Side-chain swaps in a nanobody against an Lrp/AsnC family regulator

The target is a predicted transcription regulator of the Lrp/AsnC family.

Target sequence: MVTAFILMVTAAGKEREVMEKLLAMPEVKEAYVVYGEYDLVVKVETETLKDLDQFITEKIRRMPEIQMTSTMIAI

Starting nanobody, numbered sequentially along the chain: QVQLAETGGGLVQPGGARTLSCAASESIFRTYTMGWYRQAPGKPRELVAEITTDGSTKYGDSLKGRFTISRDNAANTVNLQMNNLAPEDTALYYCNANYREGLYAREYWGQGTQVTVSS

Predicted complex (target, then binder):
């Protein structure tokens, strides 16, 4: 089990739309719109690191409203 | 703040060619895998091409060998040469930079440049 926190910057005004789309994904356990340098904090869980990389490439990169991410994998 | 800047989009006739360029800071260009994605209306964003810092390339499955990605180290740009353009190539083209080190990763997207192929 791999736990990661993904900080995101979205297009202006798209924060809640992106959060709702993410929460519909089985890998996403929590998502919050936040104030500050980032717009969202997202907690994801996958079985393996390979599955996390696949989640990022197959789901996150497909969303044009996401402009920047920083991913931190929990130890 | 804009980290990646795309140029080169516009209107092109079927069968035409176009080069897109993505400018990045020297630090991003030297350390990140760089690439191009596109989003056609009503479709998810898809990989077009990517190129690693050492020059290895990967292309999306749907491109029919018509597109070439390259690095210009003098200009700190990643270029996409698109040939024999067709209406299905109409899309917003995004520059991407991604980096992975251990348990940390970072990814940037440009704002996109529109390519429109019309008769």
């Amino acid at each position: 089990m791999v736990t990661a926190f993904i900080l995101m910057v979205t297009a202006a005004g798209k924060e809640r739309e992106v959060m709702e789309k993410l929460l519909a994904m089985p890998e996403v356990k929590e998502a919050y719109v936040v104030y500050g340098e980032y717009d969202l904090v997202v907690k994801v869980e996958t079985e393996t690191l390979k599955d996390l990389d696949q989640f990022i490439t197959e789901k996150i990169r497909r969303m044009p409203e996401i402009q920047m991410t920083s991913t931190m994998i929990a130890i | 703040q804009v980290q990646l800047a795309e140029t080169g989009g516009g209107l092109v006739q079927p069968g035409g060619a176009r080069t897109l360029s993505c400018a990045a800071s020297e630090s991003i260009f030297r350390t990140y895998t760089m690439g191009w994605y596109r989003q056609a209306p009503g479709k998810p964003r898809e990989l077009v091409a990517e190129i690693t810092t050492d020059g290895s390339t990967k292309y999306g499955d749907s491109l029919k060998g018509r597109f070439t990605i390259s690095r210009d180290n003098a200009a700190n740009t990643v270029n996409l040469q698109m040939n024999n353009l067709a209406p299905e190539d109409t899309a917003l083209y995004y520059c991407n930079a991604n980096y992975r080190e251990g348990l940390y990763a970072r990814e940037y997207w440009g704002q996109g440049t529109q390519v429109t192929v019309s008769s």

All structures and effects on binding here are a prediction model's plausible guesses, not measurements.

1. The first swap is E107D, in the nanobody's CDR3. The glutamate lies against target R61 and forms a salt bridge with it, while its backbone hydrogen-bonds to the backbone of target T69. Predicted affinity increases, and this variant becomes the current lead. Aspartate keeps the salt bridge and the backbone bond, and the binder's framework residue R45 gains a hydrogen bond to the backbone of target I66. Delivering the same charge on a shorter side chain may let the surrounding surfaces settle together more closely.

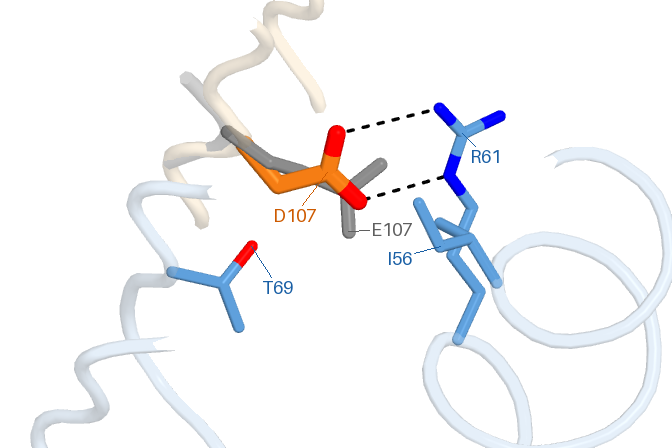
E107D with target I56, R61 and T69, showing the old side chain in gray, the new one in orange and target residues in blue. In every panel, a dashed line is a polar contact in that particular model; the text follows the consensus of the predictions, so the two can differ.

2. N98L replaces a CDR3 asparagine that also rests against target R61. Computed binding goes down sharply, so N98 stays. The variant cannot be placed on the target with confidence, which leaves no new contacts to inspect. Leucine is close to asparagine in size but has no polar group, and it probably makes a poor neighbor for the charged end of an arginine.

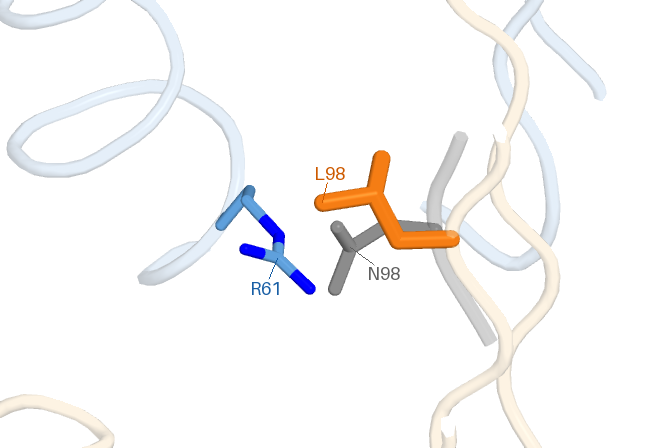
N98L beside target R61.

3. R100F+D107V changes two charged CDR3 residues. Binder R100 forms a salt bridge with target D53, and binder D107 has its salt bridge to target R61 and backbone bond to target T69. The pair scores far below the current lead. No reliable binding arrangement emerges. Neither hydrophobic replacement can form a salt bridge, which is a likely cause, although the damage cannot be divided between the swaps.

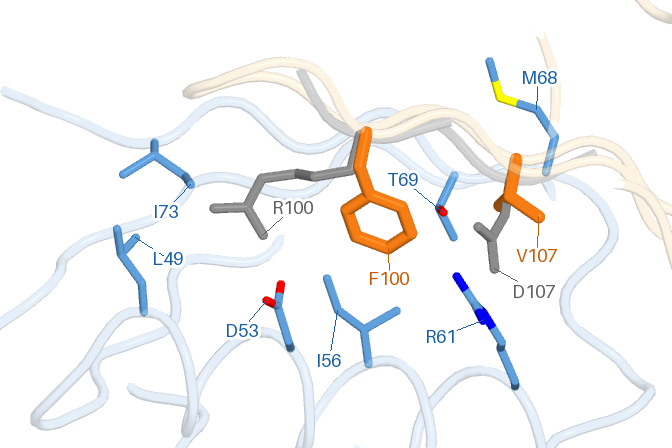
R100F+D107V laid onto the earlier design's pose, with target residues including D53, I56, R61 and T69.

4. D107W puts tryptophan in place of the aspartate that pairs with target R61, leaving binder R100 alone. This is predicted to be very harmful. The modelled complex is too uncertain to read contacts from. Tryptophan removes the negative charge and adds a large ring system, and either change could disturb the fit beside the target's arginine.

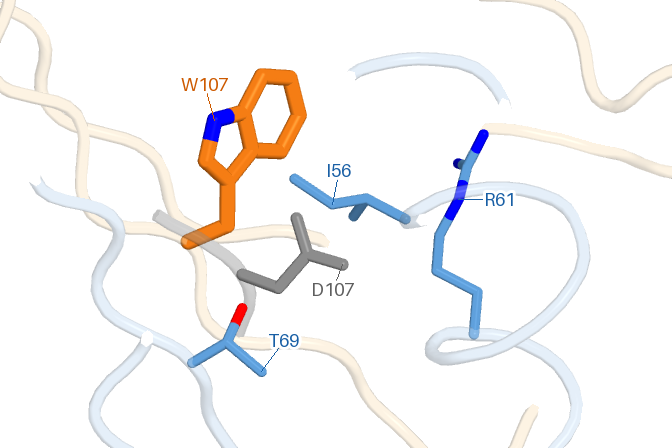
D107W with target I56, R61 and T69.

5. Y108R moves one position along CDR3, to a tyrosine that lies against target M68. The variant is predicted to bind worse and is dropped. Arginine still contacts that methionine and adds a hydrogen bond to the backbone of target T69, but binder Y104 loses its hydrogen bond to target S70. The new bond may simply not repay that loss and the cost of putting a charge beside a nonpolar side chain.

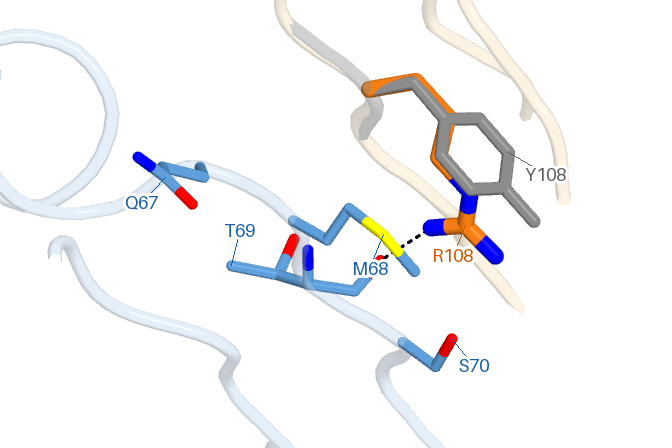
Y108R alongside target Q67, M68, T69 and S70.

6. Y108L gives the same tyrosine, still resting on target M68, an aliphatic replacement. Computed binding goes up, so the current lead now carries E107D+Y108L. Leucine keeps the methionine contact, and binder Y104 now sits against target S70. A compact hydrophobic side chain plausibly suits methionine well, and removing the ring may also let the rest of CDR3 seat itself better.

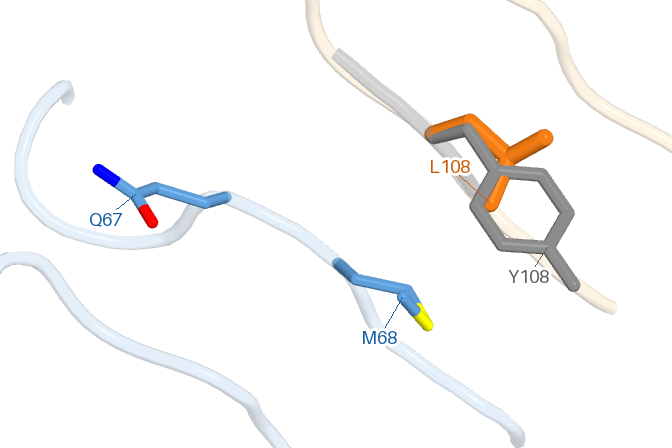
Y108L next to target Q67 and M68.

7. Y104W+A105Y enlarges two adjacent CDR3 residues. The tyrosine leans on target S70, while the alanine makes a backbone-to-backbone hydrogen bond with target T71. Predicted affinity decreases steeply. The contacts alone would not suggest this: W104 hydrogen-bonds to target S70, and Y105 keeps the backbone bond while reaching target L52, I56, T71 and I73. The added bulk may strain the loop, but neither swap is tested alone. A longer list of contacts is evidently no guarantee of a better design.

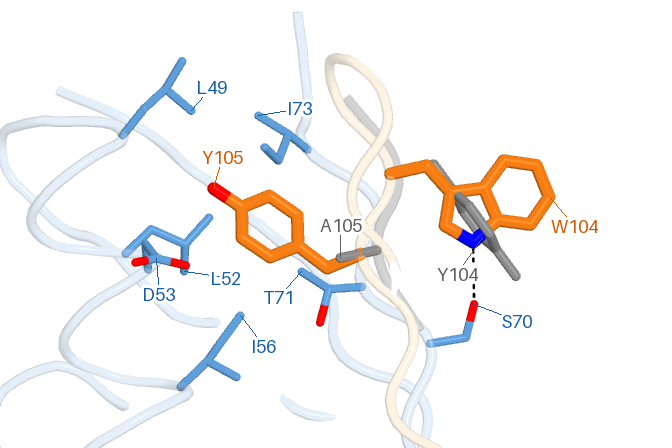
Y104W+A105Y among target residues including L52, I56, S70, T71 and I73.

8. R100M+L108V swaps the arginine that pairs with target D53 and the leucine that touches target M68. The variant scores below the current lead. M100 only grazes the target's aspartate, whereas V108 remains in contact with the target's methionine. The missing salt bridge is the most visible explanation, though the shorter valine could contribute too.

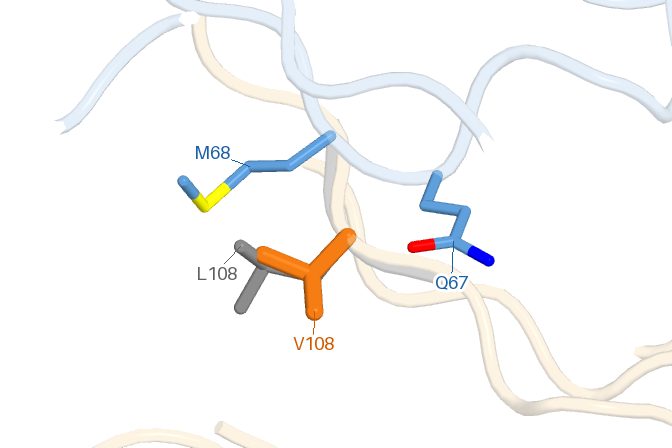
The L108V swap with target Q67 and M68.

9. D107N exchanges the acid for its amide. In the current lead, this aspartate lies against target R61 as well as forming the salt bridge, and its backbone still bonds to target T69. The swap is predicted to be severely harmful. It yields no trustworthy placement of the nanobody. Because asparagine has nearly the size and shape of aspartate, this is good evidence that the negative charge itself matters here.

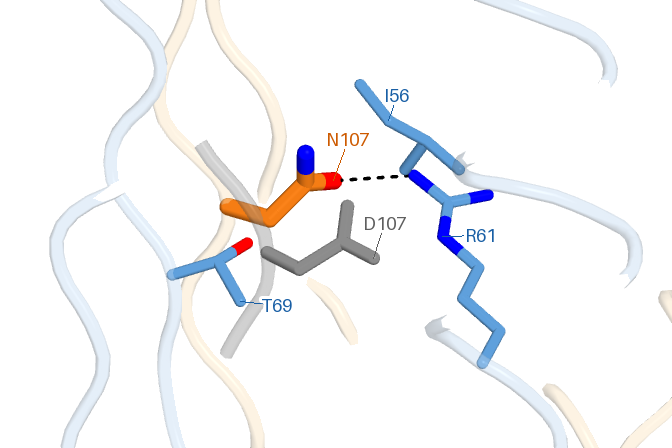
D107N near target I56, R61 and T69.

10. L103V+L108I replaces two CDR3 leucines with beta-branched residues. L103 contacts target I73 and I75 and pairs its backbone with that of I73, while L108 contacts target M68. Computed binding goes down. V103 retains its interactions with target I73 but no longer reaches I75, I108 still meets target M68, and binder Y104 loses its packing against target S70. Looser packing along the loop is a reasonable inference, with either swap possibly responsible.

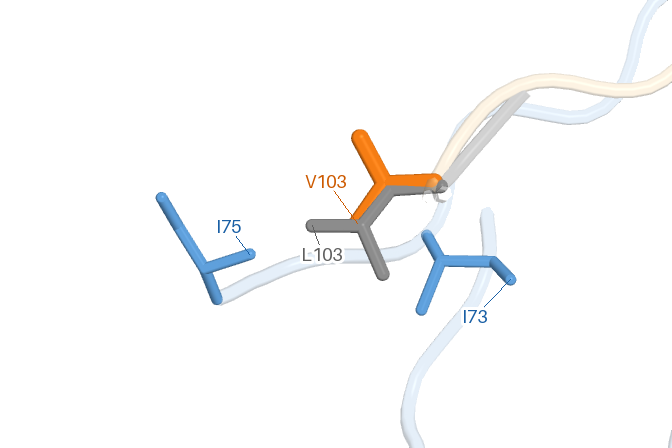
The L103V swap beside target I73 and I75.

11. R106Y alters a CDR3 arginine that only brushes target M68, T69 and S70 in the current lead. The variant is predicted to bind worse. The new tyrosine settles against target S70, and binder Y104 gives up its own packing there. The two rings may be competing for the same small patch, so that one contact comes at the expense of another.

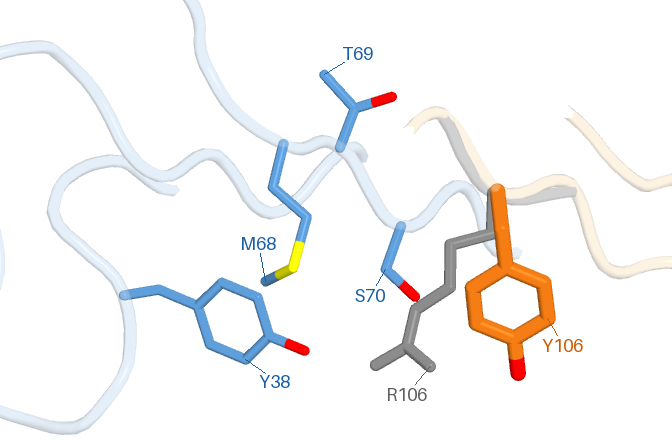
R106Y with target Y38, M68, T69 and S70.

12. L103V+Y104F shortens the leucine that spans target I73 and I75 and removes the hydroxyl from the tyrosine against target S70. Together they are predicted to be harmless but bring no clear gain, so the current lead is unchanged. V103 again holds target I73 and loses I75, while F104 keeps the contact with target S70. Unless the swaps offset each other, neither the I75 contact nor the hydroxyl seems essential. That also casts some suspicion on L108I in variant 10.

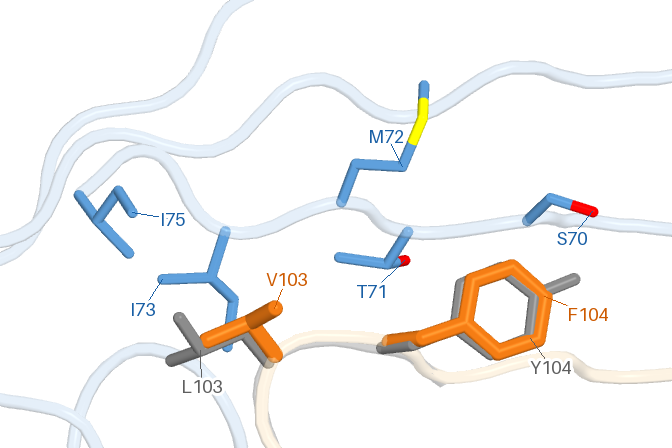
L103V+Y104F along target S70, T71, M72, I73 and I75.

13. A105Q lengthens the alanine whose contribution is a backbone hydrogen bond to target T71. Predicted affinity decreases. Glutamine preserves that bond, adds another to the same threonine and touches target I56, so no lost contact explains the result. Partly burying a polar amide beside isoleucine may be costly. Taken with variant 7, this suggests that a small side chain suits a position where the two backbones run so close.

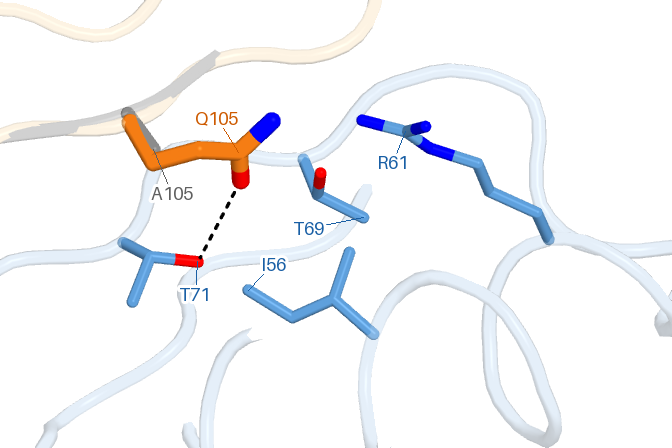
A105Q with target I56, R61, T69 and T71.

14. R106D reverses the charge of the arginine that skims target M68, T69 and S70. It scores below the current lead and is not kept. Aspartate gains a hydrogen bond to target S70, and the contacts give no clear reason for the decline. One possibility is that aspartate, which generally favors beta structure less than arginine does, makes this stretch of CDR3 a poorer partner for the target's strand.

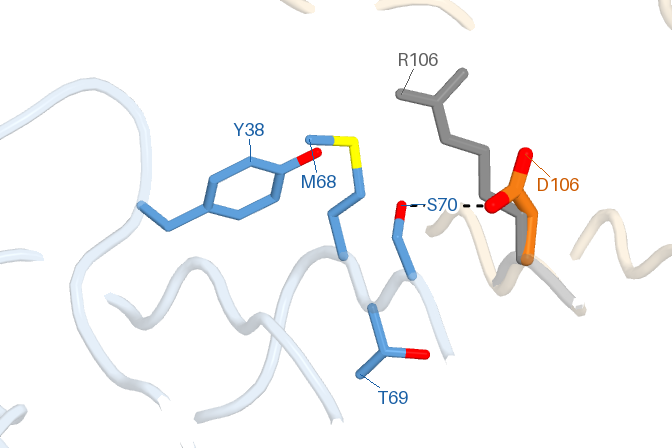
R106D near target Y38, M68, T69 and S70.

15. D107E restores the starting glutamate, now with leucine next to it at 108. The outgoing aspartate has close contact and a salt bridge with target R61, plus the backbone bond to target T69. The reversal is predicted to be harmful. Glutamate keeps all these interactions, but binder N98 no longer rests against target R61. In line with variant 1, the extra methylene seems to make the fit around that arginine less favorable.

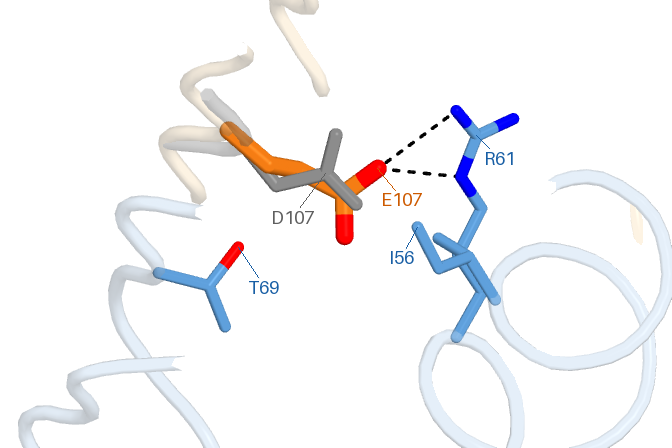
D107E beside target I56, R61 and T69.

16. D107Y tries a phenol in place of the same aspartate, the charge partner of target R61. Computed binding goes down by a wide margin. No dependable complex is predicted. Tyrosine can hydrogen-bond and can stack with arginine, but apparently neither ability substitutes for a compact carboxylate at this site.

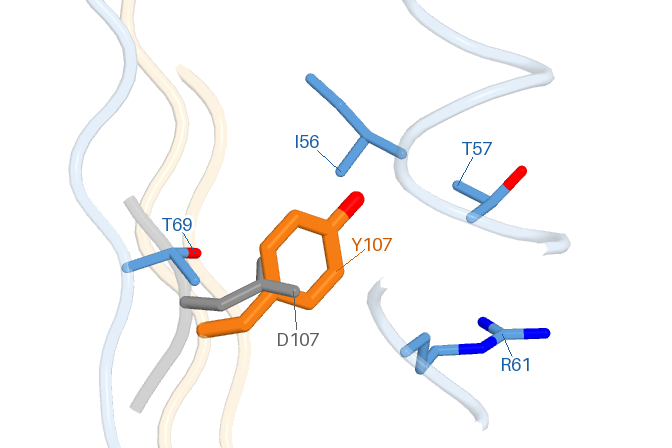
D107Y with target I56, T57, R61 and T69.

17. E101R+L108Y flips the charge of a CDR3 glutamate that has no consistent target contact, and returns the leucine on target M68 to tyrosine. The variant is predicted to bind worse than the current lead. R101 finds no stable partner, Y108 keeps the methionine contact, and binder Y104 loses its packing against target S70. This mirrors variant 6, so the tyrosine could well account for the drop. The effect of E101R itself remains unknown.

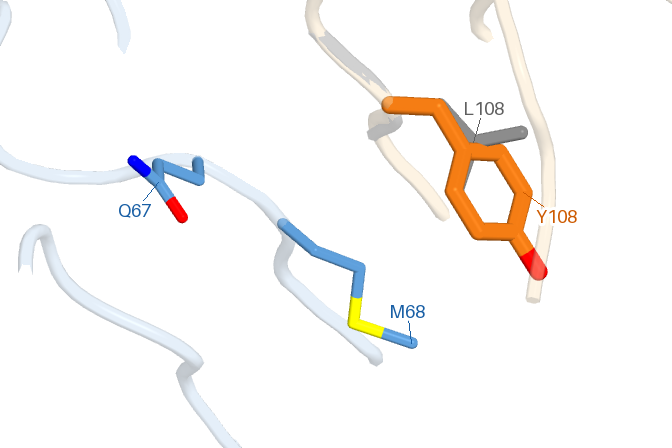
The L108Y swap next to target Q67 and M68.

18. L103F puts an aromatic ring where leucine touches target I73 and I75. Predicted affinity is essentially unchanged, and the current lead keeps its leucine. Phenylalanine maintains the backbone bond and side-chain contact with target I73 but loses I75. As in variant 12, the position appears to accept different hydrophobic shapes that stay in touch with target I73.

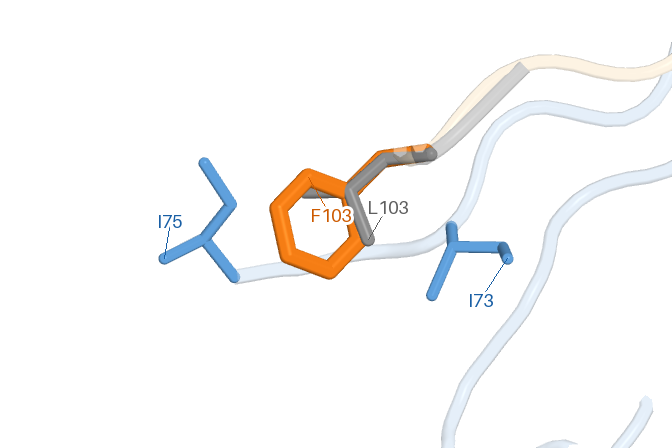
L103F beside target I73 and I75.

19. Y99L+R106E changes a CDR3 tyrosine with no lasting target contact and the arginine that lightly touches target M68, T69 and S70. The pair scores above the current lead, and both swaps are kept. L99 has no steady contact either, and E106 only grazes target T69 and S70, so direct contacts do not explain the gain. A change in loop shape or overall electrostatics is possible. Neither swap can take the credit alone, and R106D suggests that a negative charge at 106 is not enough by itself.

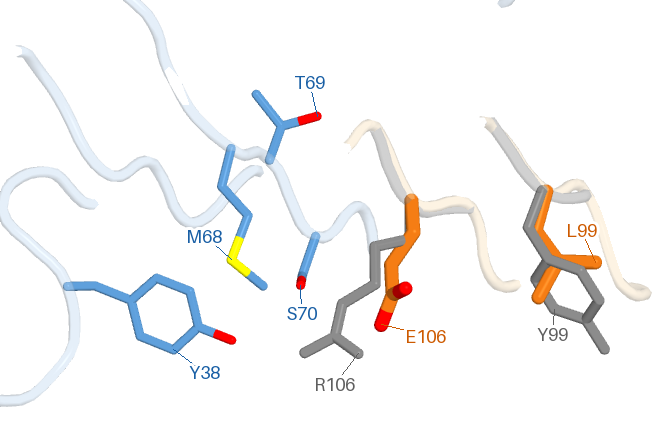
Y99L+R106E with target Y38, M68, T69 and S70.

The best design overall is Y99L+R106E+E107D+Y108L. It is predicted to bind far better than the starting nanobody, and its interface is modelled with confidence.

Final sequence: QVQLAETGGGLVQPGGARTLSCAASESIFRTYTMGWYRQAPGKPRELVAEITTDGSTKYGDSLKGRFTISRDNAANTVNLQMNNLAPEDTALYYCNANLREGLYAEDLWGQGTQVTVSS

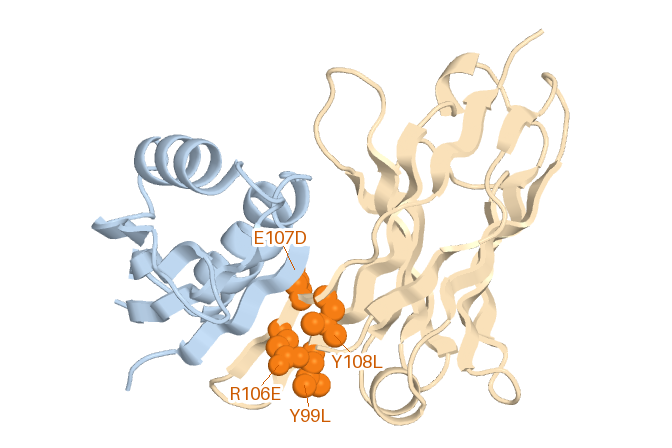
The whole final complex, with the target in pale blue, the binder in pale orange and the side chains that differ from the start as orange spheres.

For this target, the predictions favor a CDR3 that runs alongside the target's strand, with the backbones of binder L103, A105, D107 and the adjoining framework W109 bonded to target I73, T71, T69 and Q67, respectively. Target R61 is the focus of the side-chain contacts, surrounded by binder Y37, N98, D107 and W109. Nearby, binder R45 hydrogen-bonds to the target backbone at R61, R62, M63 and I66, and joins binder Q39 against target P64. These framework residues were never swapped, so their importance is inferred from the modelled structure alone.

The clearest predicted preference is for an acid at binder position 107, with aspartate ahead of glutamate and every neutral replacement tried far behind. The predictions also favor asparagine over leucine at 98, a small residue at 105, leucine at 108 against target M68, and probably arginine at 100 to pair with target D53. There seems to be more freedom for a hydrophobic residue at 103 and for tyrosine or phenylalanine at 104, while leucine at 99 and glutamate at 106 are supported only as a pair. The changes to avoid are removing charge or polarity around target R61, adding bulk at binder 105 to collect extra contacts, and making swaps that draw binder Y104 away from target S70.